# Minibinder design review: UPF0102 protein LA_2381

Target, UPF0102 protein LA_2381 from Leptospira: MSKLKKRKGDEGESIASNFLISLDHEILKRNYRFLHCEIDIISVKEEVLYFSEVKFWKEFKFFDPRFTFNLAKQTKMRKAAKGFLAENLSFQNHFVSFCLVSVNEKKGCKYYLDLF

Starting binder: MTSAERLARIQRELRQGRLEGARELVELIRRAARDGFLFPGDESLAEQYIRALRRAGEREIARELAAALREAQR

Modelled complex:
Amino acid sequence: MSKLKKRKGDEGESIASNFLISLDHEILKRNYRFLHCEIDIISVKEEVLYFSEVKFWKEFKFFDPRFTFNLAKQTKMRKAAKGFLAENLSFQNHFVSFCLVSVNEKKGCKYYLDLF
Amino acid sequence: MTSAERLARIQRELRQGRLEGARELVELIRRAARDGFLFPGDESLAEQYIRALRRAGEREIARELAAALREAQR
Repeated sequence: MSKLKKRKGDEGESIASNFLISLDHEILKRNYRFLHCEIDIISVKEEVLYFSEVKFWKEFKFFDPRFTFNLAKQTKMRKAAKGFLAENLSFQNHFVSFCLVSVNEKKGCKYYLDLF
Repeated sequence: MTSAERLARIQRELRQGRLEGARELVELIRRAARDGFLFPGDESLAEQYIRALRRAGEREIARELAAALREAQR
């Protein structure tokens, strides 16, 4: 059970990573942890760093994940982004975007930019 | 256009000596103050922009941007 769930989560993140690469992103880090927050994928394209969460949806129903981030989650993600920037000085002048990649069972992706 | 893309455009304009983005930058920095987060790139751009506005004689909007930046840094 947990081995299968972990394998599906890893597959979803790999699908999301390949999707971002197809949009000309460079993947910098996966599963970045800072204190009590995890950023699933950190990528860069031009002057912008993208801090993305990946959601895998098994069910075939309409969903708009832009409403899944409460204020506490937003605060944690912003702190994690600051932590990443402090550890990676070459990106100090990049601008920051918070995003979601939704992956469905057919391995299709939907990208939601500038969530907060 | 995302906020990060707006900031990138404003930075590119500044590098070309263009200051049309000044009011928009004040708005973005004030938003950062309300959110309680100021990223290093945003801060660096605002600092450079304040200096450019002062050199251009745009004193009132330079003061507005400087005030917004101080609030965001609190």

All structures and binding effects described here were computed, and none was measured.

## 1. D35E+L38V

Binder D35, in helix 2, formed a salt bridge with target R78, and the backbone of loop residue L38 hydrogen-bonded to target K82. Given D35E+L38V, the model expected greatly diminished binding relative to the starting design, the initial reference. The variant could not be placed reliably. Glutamate's extra reach or valine's branching near the backbone may have disturbed the loop.

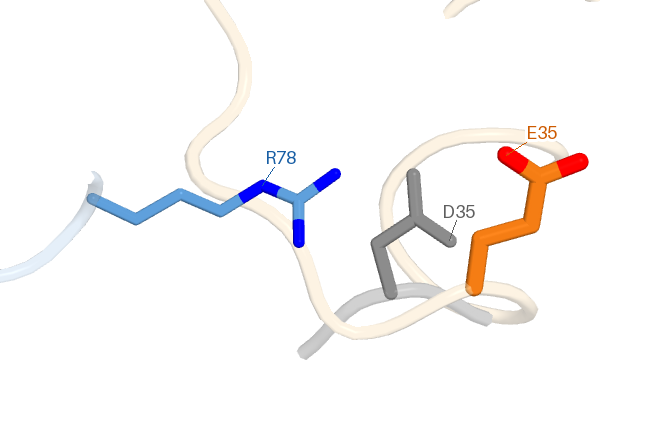
D35E near target R78, overlaid on the reference pose, with the old side chain gray, the new one orange and target residues blue. Throughout, dashed lines are the polar contacts of just the one model drawn; the text counts only contacts that most of the models share.

## 2. S3A+P40Y

Binder S3, in helix 1, made a backbone hydrogen bond to target D114, while P40, in helix 3, rested against target L85 and Q92. The bottom line on S3A+P40Y was much poorer predicted binding. No dependable pose emerged. Tyrosine may have been too bulky for proline's place, though the loss of serine's hydroxyl could also have mattered.

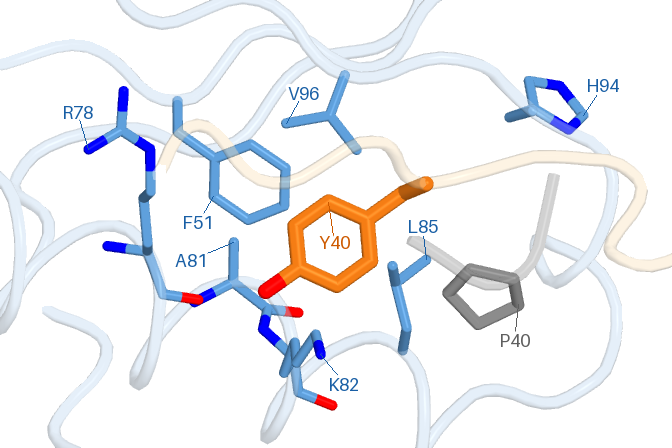
P40Y overlaid on the reference pose, near target R78, K82, L85 and V96.

## 3. F37Y

Binder F37, in the loop, lay against target R78, K79 and K82. For F37Y, the predicted call was worse. Tyrosine kept R78 and K82 but lost K79. The added hydroxyl may have shifted the ring along the hydrocarbon stems of these basic side chains.

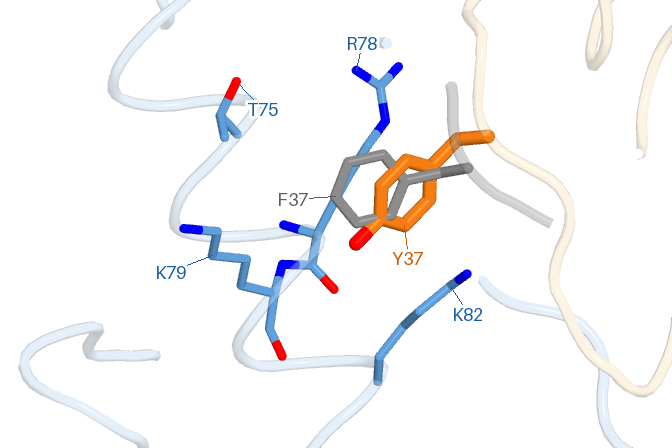
F37Y with target T75, R78, K79 and K82.

## 4. P40H

This substitution changed only the binder proline beside target L85 and Q92. In the P40H variant, predicted recognition of the target was far poorer. The binding pose was uncertain. Proline probably supplied both a compact nonpolar surface and a rigid start to helix 3, neither of which histidine could offer.

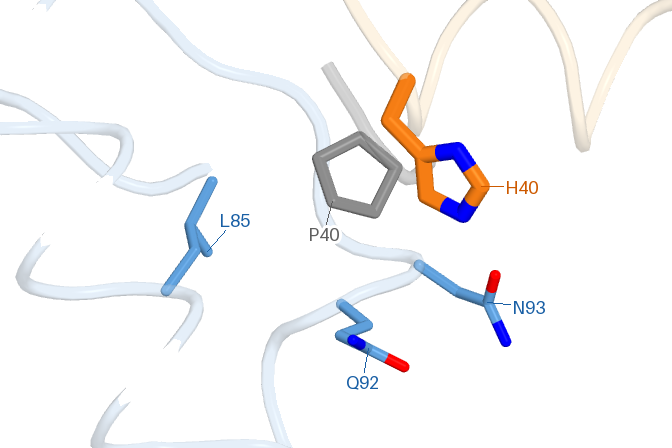
P40H with target L85, Q92 and N93.

## 5. E5D+D42S

Binder E5, in helix 1, only grazed target Y50, as D42, in helix 3, did target F95. Under E5D+D42S, the interface was predicted to weaken. Both replacements remained marginal. Binder A4 lost target F95, while binder F39 gained target L85. These shifts offered no clear explanation, although aspartate and serine both tend to support helices less well than glutamate.

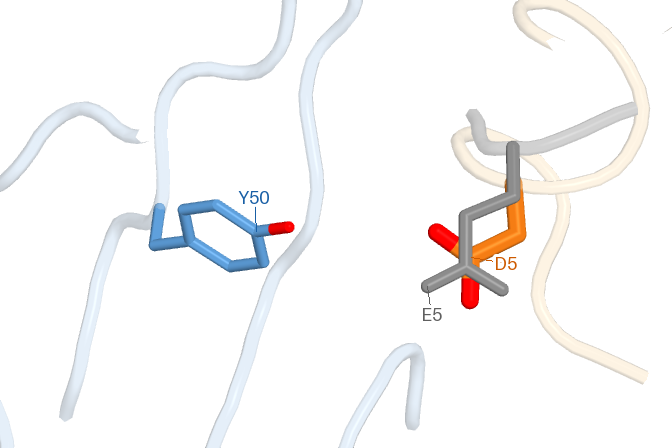
E5D beside target Y50.

## 6. E5Q

Binder E5, at the fringe of target Y50, was next replaced alone. Given E5Q, the model expected essentially unaltered binding. Glutamine touched Y50 just as lightly, suggesting that the negative charge was dispensable.

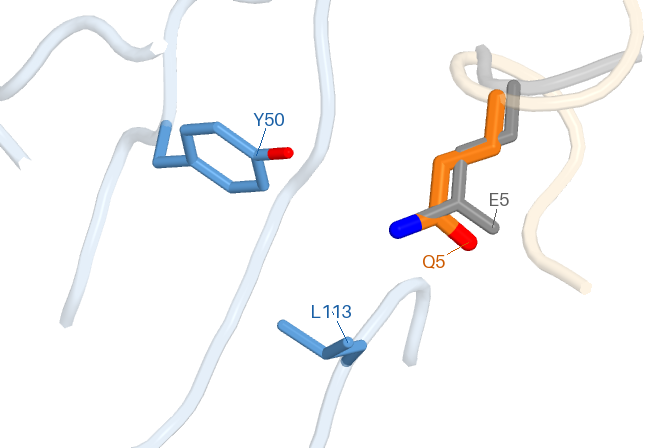
E5Q with target Y50 and L113.

## 7. L38V+F39L

Beside binder L38 and its backbone bond to target K82, F39 nestled among target R78, A81, K82, V96 and F98. The bottom line on L38V+F39L was far poorer predicted binding. The model found no trustworthy pose. L38V also appeared in variant 1, making it a suspect, but shrinking F39 could have contributed.

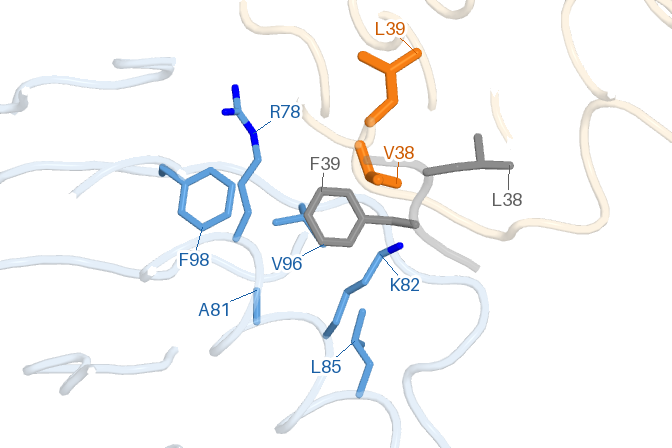
F39L and L38V overlaid on the reference pose, near target A81, K82, V96 and F98.

## 8. Q11R

Binder Q11, in helix 1, leaned on target F95. For Q11R, the predicted call was better. Arginine kept F95 and added a salt bridge to target E47 and a hydrogen bond to the backbone of target N93. Its long stem and charged tip apparently suited an aromatic surface bordered by polar loops. This variant became the reference.

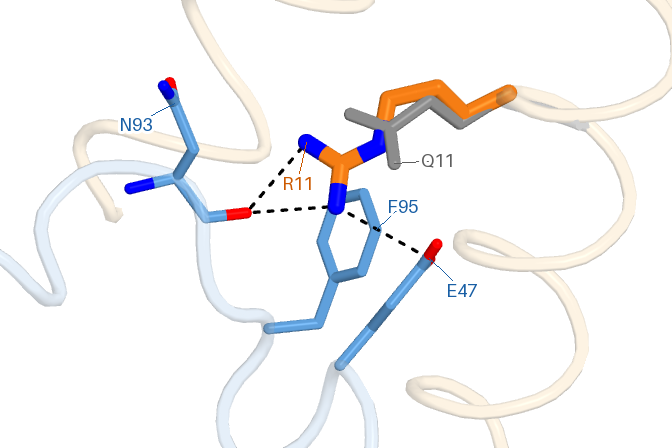
Q11R with target E47, N93 and F95.

## 9. F37Y

F37Y was repeated with R11 in place, where binder F37 still touched target R78, K79 and K82. In this variant, predicted recognition of the target was largely intact. Tyrosine again lost K79, and packing lapsed between binder D35 and target R78 and between binder P40 and target L85. The contacts did not explain the difference from variant 3, though R11 may have made the interface more forgiving. The reference was kept.

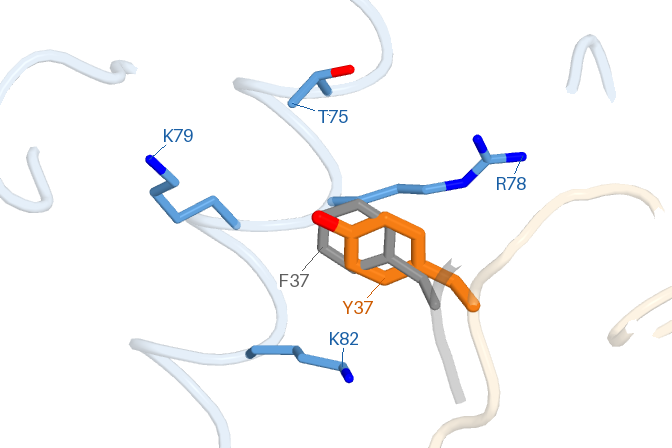
F37Y with target T75, R78, K79 and K82.

## 10. F39L

In the reference, binder F39 contacted target A81, K82, V96 and F98. Under F39L, the interface was predicted to be neither stronger nor weaker. Leucine kept K82 and V96, trading A81 and F98 for target L85. Binder F37 swapped target K79 for F98, and binder P40 lost L85. A smaller hydrophobe thus seemed tolerable, adding to the suspicion of L38V, although variant 7 had lacked R11. F39L was not carried forward.

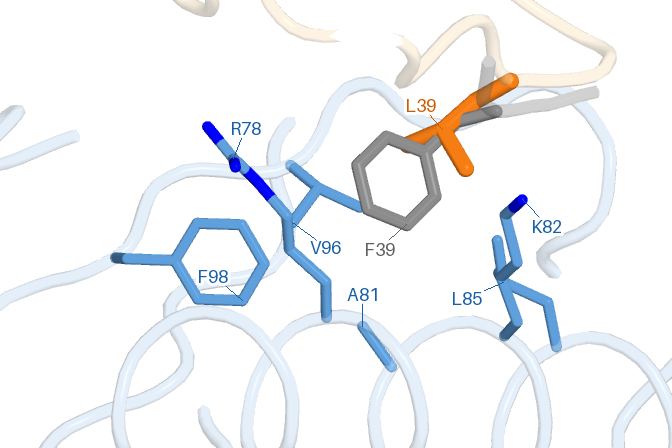
F39L among target A81, K82, L85, V96 and F98.

## 11. F37Q+L45F

Binder F37 covered target R78, K79 and K82, while L45, in helix 3, met target F95. For F37Q+L45F, the predicted call was no real difference. Glutamine hydrogen-bonded to R78 and reached target F116, and phenylalanine kept F95. Binder D35 lost its salt bridge to R78, and binder A8 lost target E47. Gains and losses may have canceled, and the reference stood.

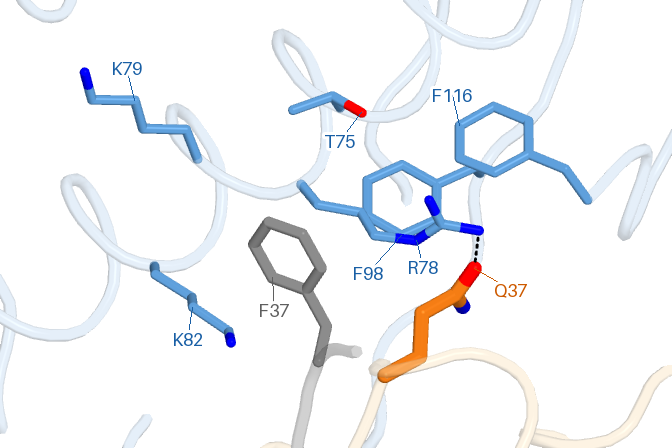
F37Q with target R78, K79, K82 and F116.

## 12. F37L+P40D

These substitutions replaced the binder ring against target R78, K79 and K82 and the proline beside target L85 and Q92. In the F37L+P40D variant, predicted recognition was much poorer. Neither new residue held a lasting contact. Binder D35 lost R78 and binder F39 lost target A81, though binder E5 settled against target Y50. Variant 4 made proline's removal a plausible cause, but F37L was never tested alone.

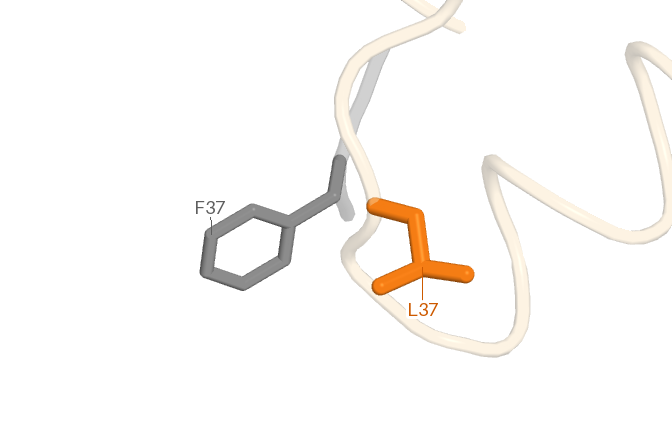
F37L, with the old binder overlaid on the new pose and no target residue close enough to draw.

## 13. F37Y+F39W

Binder F37 lay along target R78, K79 and K82, and F39 sat against target A81, K82, V96 and F98. Under F37Y+F39W, the interface was predicted to strengthen. Tryptophan kept all of F39's partners and added R78 and target L85, while tyrosine retained only K82. Binder R12 gained a salt bridge to target E46, whereas binder D35 lost R78 and binder A8 lost target E47.

Because F37Y alone had changed little on this reference, the gain probably came from the larger indole filling the pocket between the target's helix and strand. Tryptophan was not tested without Y37, however. Both substitutions joined Q11R in the new reference.

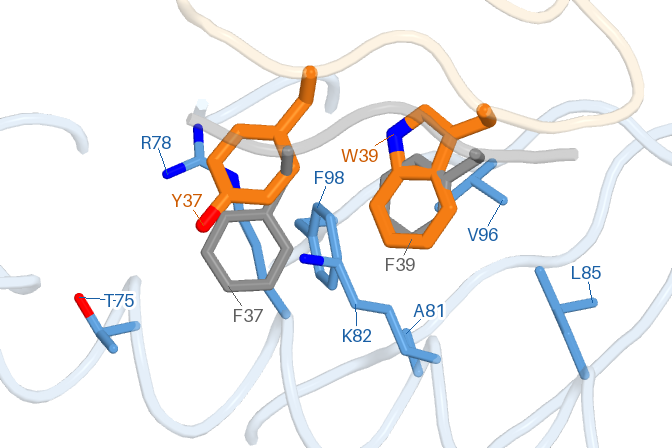
F39W and F37Y with target R78, A81, K82, L85, V96 and F98.

## 14. A4M+G41M

Binder A4, in helix 1, fitted against target V48 and F95, while G41, in helix 3, skimmed target Q92 through F95. Given A4M+G41M, the model expected sharply diminished binding. No reliable arrangement was found. Either methionine could have crowded a place where only a small residue fitted.

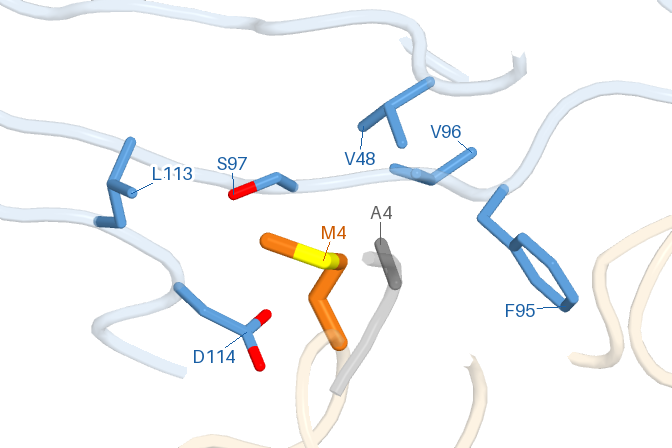
A4M with target V48, F95, L113 and D114.

## 15. Y37H+W39D

Binder Y37 touched target K82, and W39 filled the pocket lined by target R78, A81, K82, L85, V96 and F98. The bottom line on Y37H+W39D was much poorer predicted binding. Histidine hydrogen-bonded to R78, but aspartate retained only V96. Emptying a largely nonpolar pocket and putting a charge there was the likeliest cause, despite the basic residues at its rim.

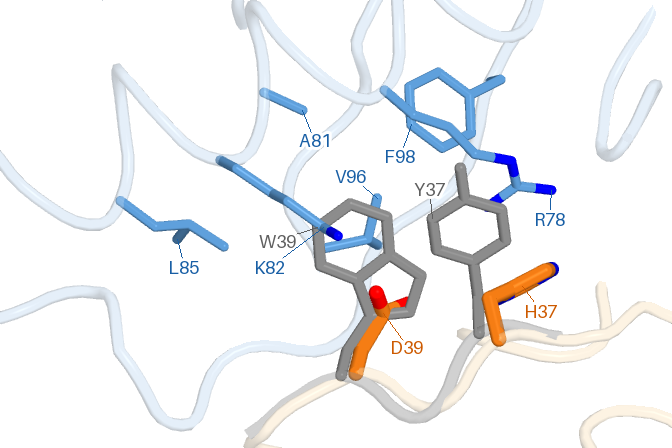
W39D and Y37H with target R78, A81, K82, L85, V96 and F98.

## 16. A8W

Binder A8, in helix 1, rested on target F95. For A8W, the predicted call was about the same. Tryptophan kept F95, spread over target E46, E47 and V48, and hydrogen-bonded to E46. Binder R12 lost its salt bridge to E46, which may have offset the added contact. The reference was retained.

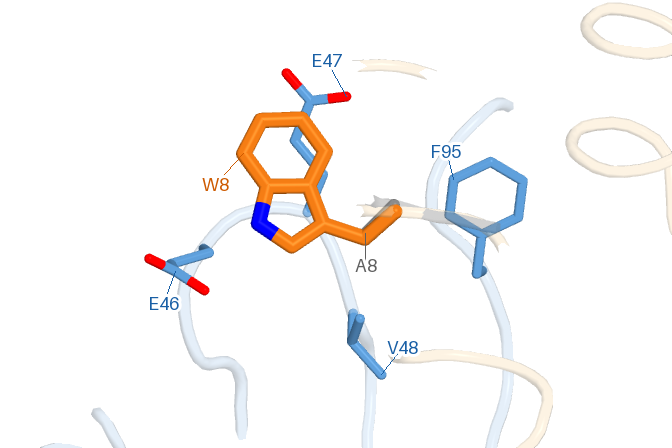
A8W with target E46, E47, V48 and F95.

## Final design and what the predictions favor

The best design was variant 13, carrying Q11R+F37Y+F39W. It had a confidently modelled interface and was predicted to bind far better than the starting design.

Final binder: MTSAERLARIRRELRQGRLEGARELVELIRRAARDGYLWPGDESLAEQYIRALRRAGEREIARELAAALREAQR

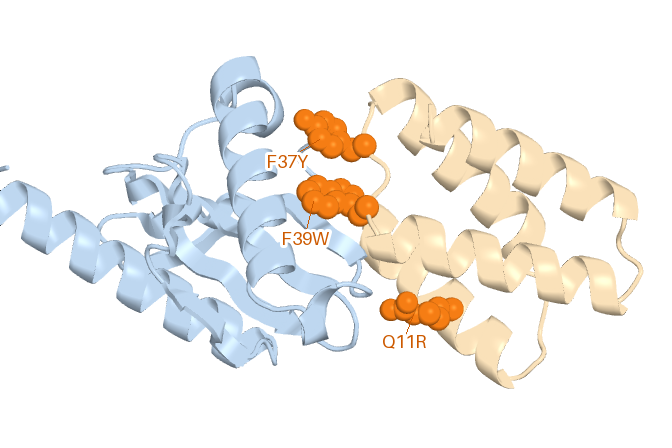
The final complex, with the target pale blue, the binder pale orange and side chains changed from the start as orange spheres.

The predictions favored covering two neighboring target surfaces. The first centered on target F95, surrounded by binder A4, L7, A8, R11 and L45. Arginine at binder position 11 gave the clearest single gain, bridging F95 and acidic target E47. Binder R12 and R15 added salt bridges to target E46 and E47, while binder T2 and S3 met target D114.

The second was the pocket around target A81, L85, V96 and F98. It favored a large hydrophobe at binder position 39, with tryptophan in the best design and leucine tolerated. Position 37 was more permissive, accepting tyrosine once R11 was present, and the salt bridge from binder D35 appeared dispensable.

The predictions favored keeping binder P40, since every variant that replaced it fared far worse. They also argued against valine at binder position 38, aspartate at 39 and bulk at 4 and 41, although each of those warnings rested on paired substitutions. Extra bulk at binder position 8 added contact without improving predicted binding.